# Designing an antibody Fv against an AbiEi-domain transcriptional regulator

The target was a Pseudomonadota transcriptional regulator with an AbiEi antitoxin domain, from a type IV toxin-antitoxin system.

Target sequence: MDGNSRHQVIKRLQAGLPRGAPFDLATLSQFGVSPQLAAHYADGGWLVRLAHGVYAFRTMSSGSTVR

Starting Fv, numbered sequentially along each chain: VH: EVQLVESGGGLVQPGGSLRLSCAASGFSITDYEIHWVRQAPGKGLEWVASISAYDDFISYADSVKGRFTISADTSKNTAYLQMNSLRAEDTAVYYCARQAYSISAGRLLSLYFDYWGQGTLVTVSS VL: DIQMTQSPSSLSASVGDRVTITCRASQSIGNNLAWYQQKPGKAPKLLIYSASTLQSGVPSRFSGSRSGTDFTLTISSLQPEDFATYYCQQNNYYTGTWTFGQGTKVEIK

Structure prediction before any mutation:
Amino acid sequence: MDGNSRHQVIKRLQAGLPRGAPFDLATLSQFGVSPQLAAHYADGGWLVRLAHGVYAFRTMSSGSTVR
Amino acid sequence: EVQLVESGGGLVQPGGSLRLSCAASGFSITDYEIHWVRQAPGKGLEWVASISAYDDFISYADSVKGRFTISADTSKNTAYLQMNSLRAEDTAVYYCARQAYSISAGRLLSLYFDYWGQGTLVTVSS
Amino acid sequence: DIQMTQSPSSLSASVGDRVTITCRASQSIGNNLAWYQQKPGKAPKLLIYSASTLQSGVPSRFSGSRSGTDFTLTISSLQPEDFATYYCQQNNYYTGTWTFGQGTKVEIK
């Protein structure tokens, strides 16, 4: 998957998923996101990994209270 | 059936090293985080370290950082805890546990240990 | 870091008694709380996760509840096999660390 395709997927995720709540790999698969791609998004800073197979969007507020 | 079996505990002098093993069966360690939790004699539970073997996500308690190393061999379905520079306060029964999660309708994440091994005793004494 | 304050540290009770154990989190953790039972010489066993959900195979006399940052484990009618130490547990999943309460030992009166 090239870099342009990954940006289009991120935009779909941002439009379709809540900004303040976690989502798992089953939810991400509905958007065509494989476990490997989810890990890449976490490495790239688009997602925050909360636990194995559980992610959330990275917030712009550094140092926010953990929830 | 899900099982975790710890091994490698024993008696060791301060400053010594031990390697603990956590052999998993009934599930793949690539699908779950494995955690080490220890319990000093007569004391409560203390979290030590965790590994997600899929993406090599690793965490340590402050009390063991720099001295302990967690790792996994997915071909053997086994996690390891390498313990170096051991101290008397590291004396404990060491358990490994599998982490599970749930996400409720309120989108609240809950993380918990659904299966535990029976533990292996590490004694650090002169 | 999130601290878990468990009370009481021990209690004595008779078979048939209603037993209540409390954990308080130092900040909001939602329903991210589990309860474990540990018998002497044995590993902990999961009783309750997500504050109030019973793990499969756990007797219905066990229940969990939440009010804000206060969490309660209740044993409605204590049985001989329930004499054990109980721990609450949560984690700060943004930092990947775990916190247990200090434990509550339930002893025969």
């Amino acid at each position: 998957m090239d870099g342009n395709s990954r940006h289009q997927v991120i935009k779909r995720l941002q439009a379709g998923l809540p900004r303040g709540a976690p989502f798992d790999l089953a939810t991400l698969s509905q958007f065509g996101v494989s476990p490997q791609l989810a890990a890449h998004y976490a490495d790239g800073g688009w997602l925050v990994r909360l636990a194995h197979g559980v992610y959330a969007f990275r917030t712009m507020s550094s140092g926010s209270t953990v929830r | 059936e899900v099982q975790l079996v710890e091994s490698g505990g024993g008696l060791v002098q301060p400053g010594g090293s031990l390697r603990l093993s956590c052999a998993a069966s009934g599930f793949s360690i690539t699908d779950y985080e494995i955690h080490w939790v220890r319990q000093a004699p007569g004391k409560g539970l203390e979290w030590v370290a965790s590994i997600s073997a899929y993406d090599d996500f690793i965490s340590y308690a402050d009390s063991v950082k720099g001295r302990f190393t967690i790792s996994a061999d997915t071909s053997k379905n086994t996690a390891y805890l390498q313990m170096n520079s051991l101290r008397a306060e590291d004396t404990a029964v060491y358990y490994c546990a599998r982490q599970a999660y749930s996400i409720s309708a309120g989108r609240l994440l809950s993380l918990y240990f659904d299966y535990w091994g029976q533990g292996t005793l590490v004694t650090v004494s002169s | 870091d999130i601290q878990m304050t468990q009370s009481p540290s021990s209690l004595s009770a008779s078979v048939g008694d209603r037993v209540t154990i409390t954990c308080r989190a130092s900040q909001s953790i939602g329903n991210n709380l589990a309860w474990y039972q540990q018998k002497p010489g044995k590993a902990p066993k999961l009783l309750i996760y997500s504050a109030s959900t019973l793990q499969s195979g756990v007797p219905s006399r066990f229940s969990g509840s939440r009010s804000g940052t206060d969490f309660t484990l209740t044993i409605s009618s204590l049985q001989p096999e329930d004499f054990a130490t109980y721990y609450c547990q949560q984690n700060n999943y943004y930092t990947g660390t775990w916190t247990f309460g200090q434990g509550t030992k339930v002893e025969i009166k």

All structures and binding effects described here were predicted by computer, not measured in a laboratory.

## 1. Heavy-chain Y101L and L111F

Pairing Y101L with L111F in CDR-H3 put the first candidate behind the starting design in the prediction. Y101 had hydrogen-bonded to target D24 and packed against D24 and V54, while L111 had rested on target A51. The candidate could not be placed reliably on the target. Leucine lacks tyrosine's hydroxyl, and phenylalanine needs more room than leucine, so either replacement could have been responsible.

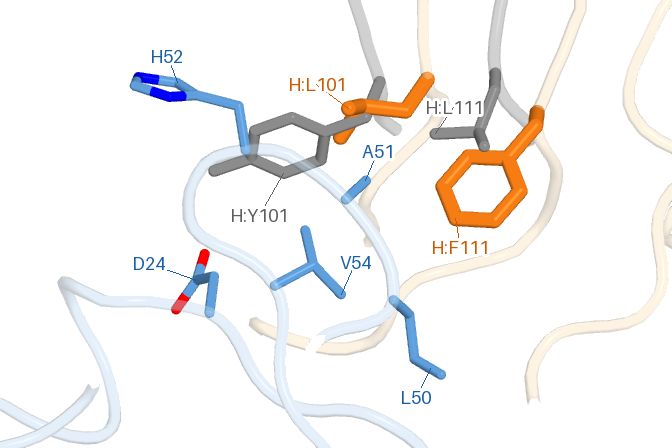
Heavy-chain Y101L and L111F are shown with target D24, L50, A51, H52 and V54, with old side chains gray, new ones orange and target residues blue. Throughout, dashed lines are the polar contacts of just the one model drawn; the text counts only contacts that most of the models share.

## 2. Heavy-chain Y54F

With Y54F in CDR-H2, the candidate was expected to be a stronger binder and became the current lead. The tyrosine had hydrogen-bonded to the backbone of target P35 and Q36, in a helix, and packed against both residues and H52. Phenylalanine kept the packing without the hydrogen bonds. The hydroxyl may have earned too little from those bonds to repay its removal from water.

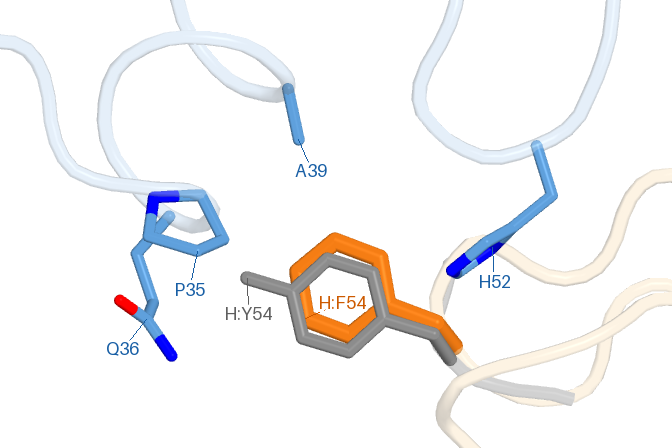
Heavy-chain Y54F is shown with target P35, Q36, A39 and H52.

## 3. Heavy-chain Y32H and F57A

The combination of Y32H in CDR-H1 and F57A in CDR-H2 scored far below the current lead. Y32 had only grazed target H52, whereas F57 had lain against target R49. No dependable binding arrangement emerged afterward. Alanine may have been too short to support the arginine, although the histidine could also have disturbed its own loop.

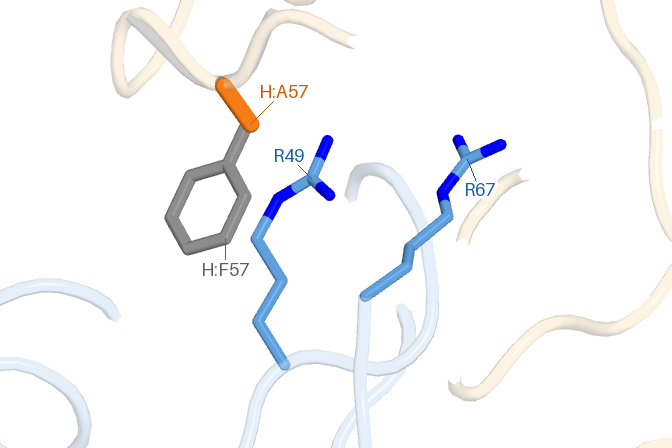
Heavy-chain F57A is shown with target R49 and R67, with the candidate superimposed on the earlier design's pose.

## 4. Light-chain Y94L

Y94L in CDR-L3 came out about level in the prediction, and the current lead stayed in place. The tyrosine had packed against target L50, but leucine made no persistent contact. That contact apparently contributed little at this stage.

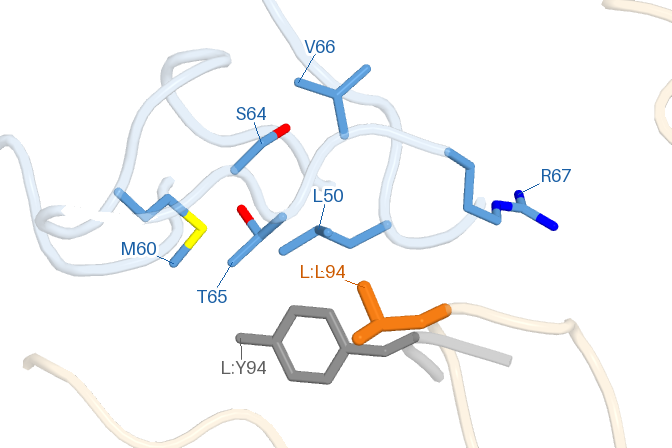
Light-chain Y94L is shown with target L50, M60, S64, T65, V66 and R67.

## 5. Heavy-chain E33D and A100R

E33D in CDR-H1, together with A100R in CDR-H3, came out ahead in the prediction, and both were carried forward. Aspartate preserved the glutamate's salt bridge with target R49, its hydrogen bond to the H52 backbone and its packing against H52. Neither residue at heavy-chain position 100 touched the target steadily. Meanwhile, heavy-chain S52 lost its hydrogen bond to target H52, and heavy-chain F54 lost its packing on target Q36. A shorter acid might hold the same partners with less flexibility, but the contacts did not explain the gain or show which replacement produced it.

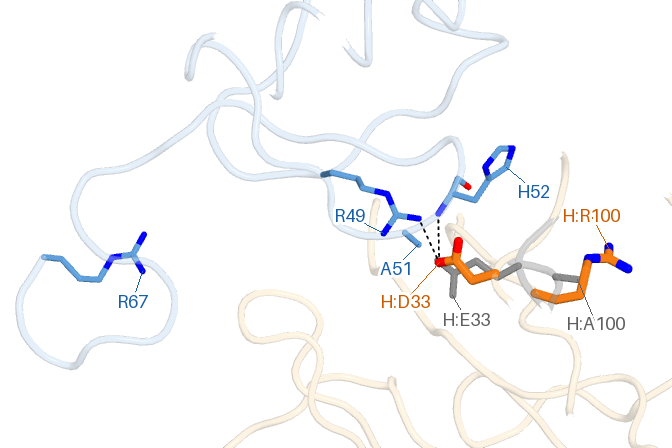
Heavy-chain E33D and A100R are shown with target R49, A51, H52 and R67.

## 6. Heavy-chain G106S

The G106S candidate scored above the current lead and took its place. Neither glycine nor serine made a lasting target contact from this CDR-H3 position, so the contacts offered no explanation. Serine allows fewer backbone conformations and may have steadied the loop.

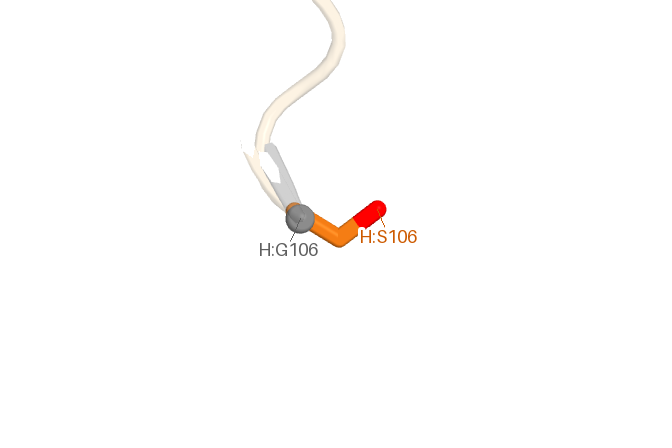
Heavy-chain G106S is shown, with no target residue close enough to be drawn.

## 7. Heavy-chain D31I and L109Y

D31I in CDR-H1 and L109Y in CDR-H3 gave a candidate expected to be a much weaker binder. D31 had formed a backbone hydrogen bond with target H52, and L109 had nestled against target P22, L50 and V54. The new complex was too uncertain for its contacts to be read. Tyrosine may have crowded that nonpolar patch, or the branched isoleucine may have shifted the CDR-H1 backbone.

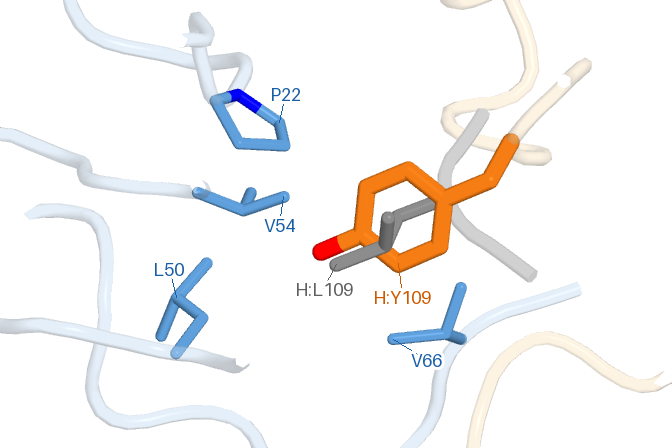
Heavy-chain L109Y is shown with target P22, L50, V54 and V66.

## 8. Heavy-chain D31K and F54G

Combining D31K with F54G left the candidate behind in the prediction. Lysine only brushed target H52, where D31 had made its backbone hydrogen bond. Glycine lost the packing that F54 had by then established with target P35, A39 and H52. Heavy-chain D33 also lost its hydrogen bond and packing with H52, although heavy-chain D55 gained a hydrogen bond to it and packing against target R49. The grip around the histidine seemed to have loosened overall, with neither replacement separately accountable.

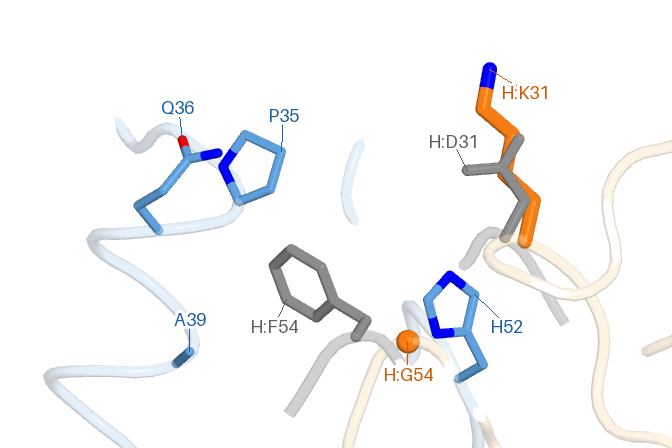
Heavy-chain F54G and D31K are shown with target P35, Q36, A39 and H52.

## 9. Heavy-chain D33Y

On its own, D33Y scored far below the current lead. The aspartate had formed a salt bridge with target R49 while hydrogen-bonding to the H52 backbone and packing against that residue. With tyrosine, the Fv had no trustworthy position on the target. Since both glutamate and aspartate had served here, lost negative charge was a likely cause, perhaps compounded by the ring's bulk.

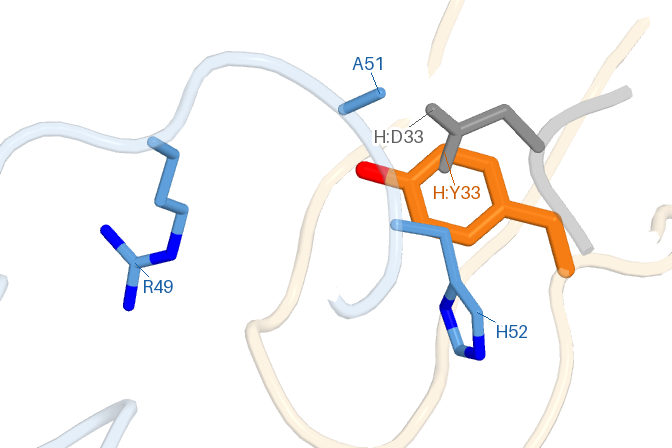
Heavy-chain D33Y is shown with target R49, A51 and H52.

## 10. Heavy-chain Y101V and I103A

The prediction placed the CDR-H3 pair Y101V and I103A far behind the current lead. Y101 had supplied a hydrogen bond to target D24 and packing on D24 and V54, and I103 had covered target P22 and F23. No convincing complex remained. Both replacements shortened side chains and probably left this surface poorly covered, but their effects could not be separated.

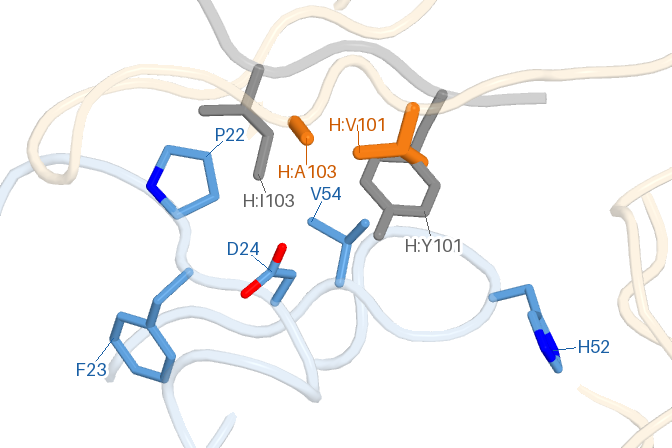
Heavy-chain Y101V and I103A are shown with target P22, F23, D24, H52 and V54.

## 11. Heavy-chain S52D and F57T

A candidate carrying S52D and F57T in CDR-H2 was expected to be a stronger binder, and it became the current lead. The serine had hydrogen-bonded to target R49. Aspartate formed a salt bridge with R49, hydrogen-bonded to target H52 and packed against both. Threonine maintained the phenylalanine's packing on R49, so that contact needed no ring. Heavy-chain T30 regained a backbone hydrogen bond with target H52, while heavy-chain F54 lost contact with target A39. Another acid beside the arginine plausibly helped, though neither replacement was tested alone.

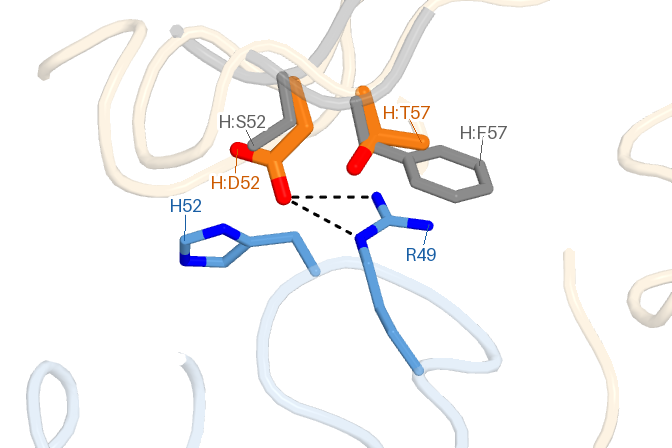
Heavy-chain S52D and F57T are shown with target R49 and H52.

## 12. Heavy-chain D33T and light-chain Y93V

Heavy-chain D33T with light-chain Y93V came out far behind in the prediction. Threonine lost the salt bridge to target R49 and the hydrogen bond to the H52 backbone, keeping only a faint touch on H52. Valine hardly reached target L50, against which Y93 had packed. Elsewhere in the heavy chain, T30 lost its bond to target H52, L109 left target P22, and T57 exchanged packing on R49 for a hydrogen bond. The result fitted a need for an acid at position 33, although the valine may have contributed.

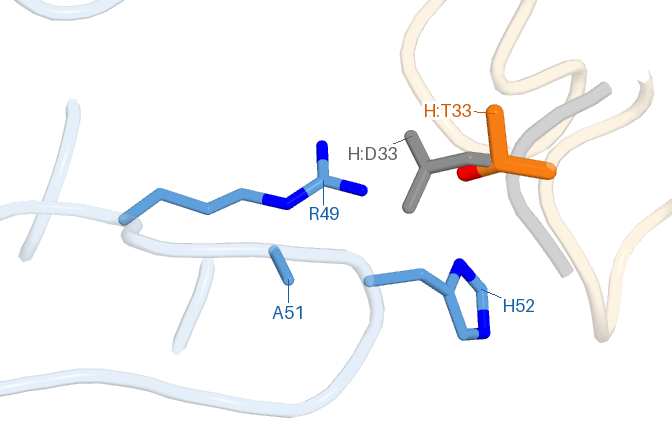
Heavy-chain D33T is shown with target R49, A51 and H52.

## 13. Light-chain Y94D

Y94D yielded a candidate expected to be a weaker binder. The tyrosine had been packing on target L50 and V66, whereas aspartate packed against target R67 and formed a salt bridge with it. Heavy-chain L109 also lost contact with target P22. Because leucine had earlier been tolerated here without steady contacts, the problem may have been placing a charge beside a nonpolar patch, a cost the new salt bridge did not repay.

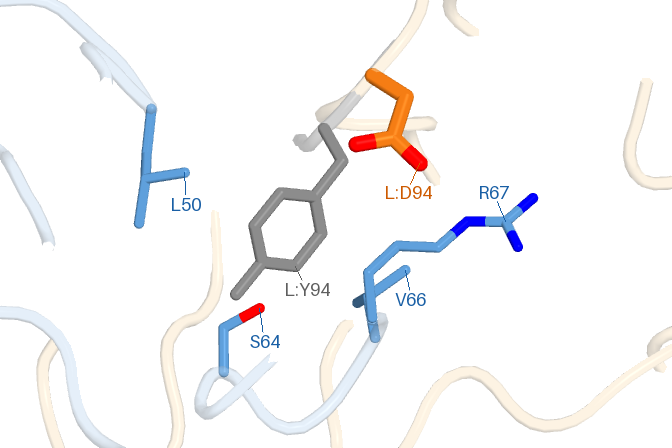
Light-chain Y94D is shown with target L50, S64, V66 and R67.

## 14. Heavy-chain L109T

The single replacement L109T scored far below the current lead. Leucine had packed against target P22, L50 and V54, but with threonine the binding arrangement became uncertain. The shorter, more polar side chain probably could not fill this hydrophobic site. Together with the earlier candidate containing L109Y, this suggested that both size and character mattered.

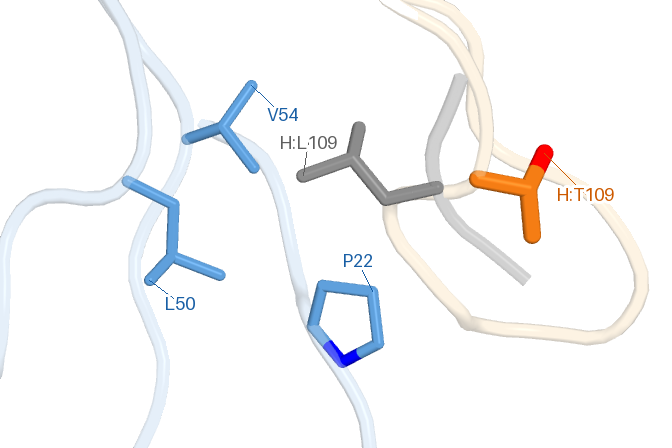
Heavy-chain L109T is shown with target P22, L50 and V54, with the candidate superimposed on the earlier design's pose.

## 15. Light-chain T95V

T95V in CDR-L3 left predicted binding essentially unchanged and was not kept. Threonine and valine are similar in shape, and neither contacted the target consistently, so exchanging a hydroxyl for a methyl group apparently mattered little.

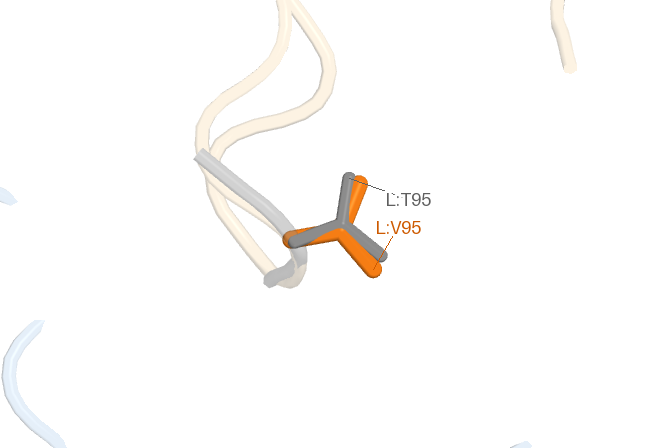
Light-chain T95V is shown, with no target residue close enough to be drawn.

## The resulting design

Candidate 11 was the best overall, carrying heavy-chain E33D, S52D, Y54F, F57T, A100R and G106S with an unchanged light chain. Its interface was modelled with confidence, and it was expected to be a much stronger binder than the starting Fv.

Final sequence: VH: EVQLVESGGGLVQPGGSLRLSCAASGFSITDYDIHWVRQAPGKGLEWVASIDAFDDTISYADSVKGRFTISADTSKNTAYLQMNSLRAEDTAVYYCARQRYSISASRLLSLYFDYWGQGTLVTVSS VL: DIQMTQSPSSLSASVGDRVTITCRASQSIGNNLAWYQQKPGKAPKLLIYSASTLQSGVPSRFSGSRSGTDFTLTISSLQPEDFATYYCQQNNYYTGTWTFGQGTKVEIK

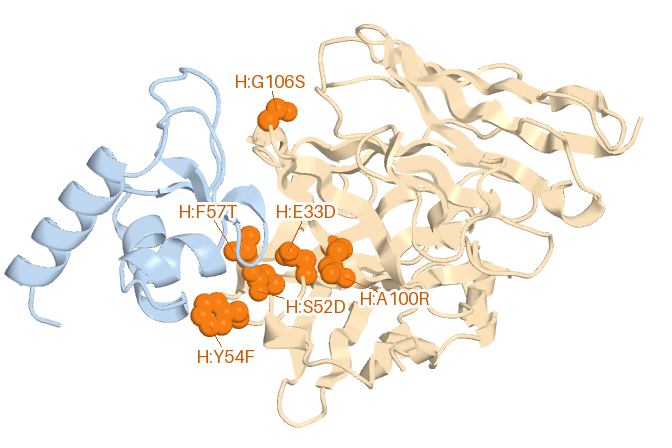
The whole final complex is shown with the target pale blue, the binder pale orange and side chains that differ from the start as orange spheres.

## What this target wants from a binder

Around target R49 and H52, the predictions favored acids at heavy-chain positions 33, 52 and 55, supported by backbone hydrogen bonds from heavy-chain T30 and D31. Phenylalanine suited heavy-chain position 54, against target P35, Q36 and H52, and threonine sufficed at 57 alongside D52.

On the nonpolar surface, they favored heavy-chain L109 against target P22, L50 and V54. The best design also retained heavy-chain Y101 on target D24 and V54, I103 on P22 and F23, R107 on P18 and A21, and L111 on A51, with light-chain Y93 and Y94 on target L50. Of these supporting residues, only Y94 was varied alone.

The predictions argued against removing the acid at heavy-chain 33, placing a small polar residue at heavy-chain 109, or putting aspartate at light-chain 94. On the weaker evidence of paired replacements, they also discouraged stripping heavy-chain 54 or 57 down to glycine or alanine and shrinking heavy-chain 101 and 103.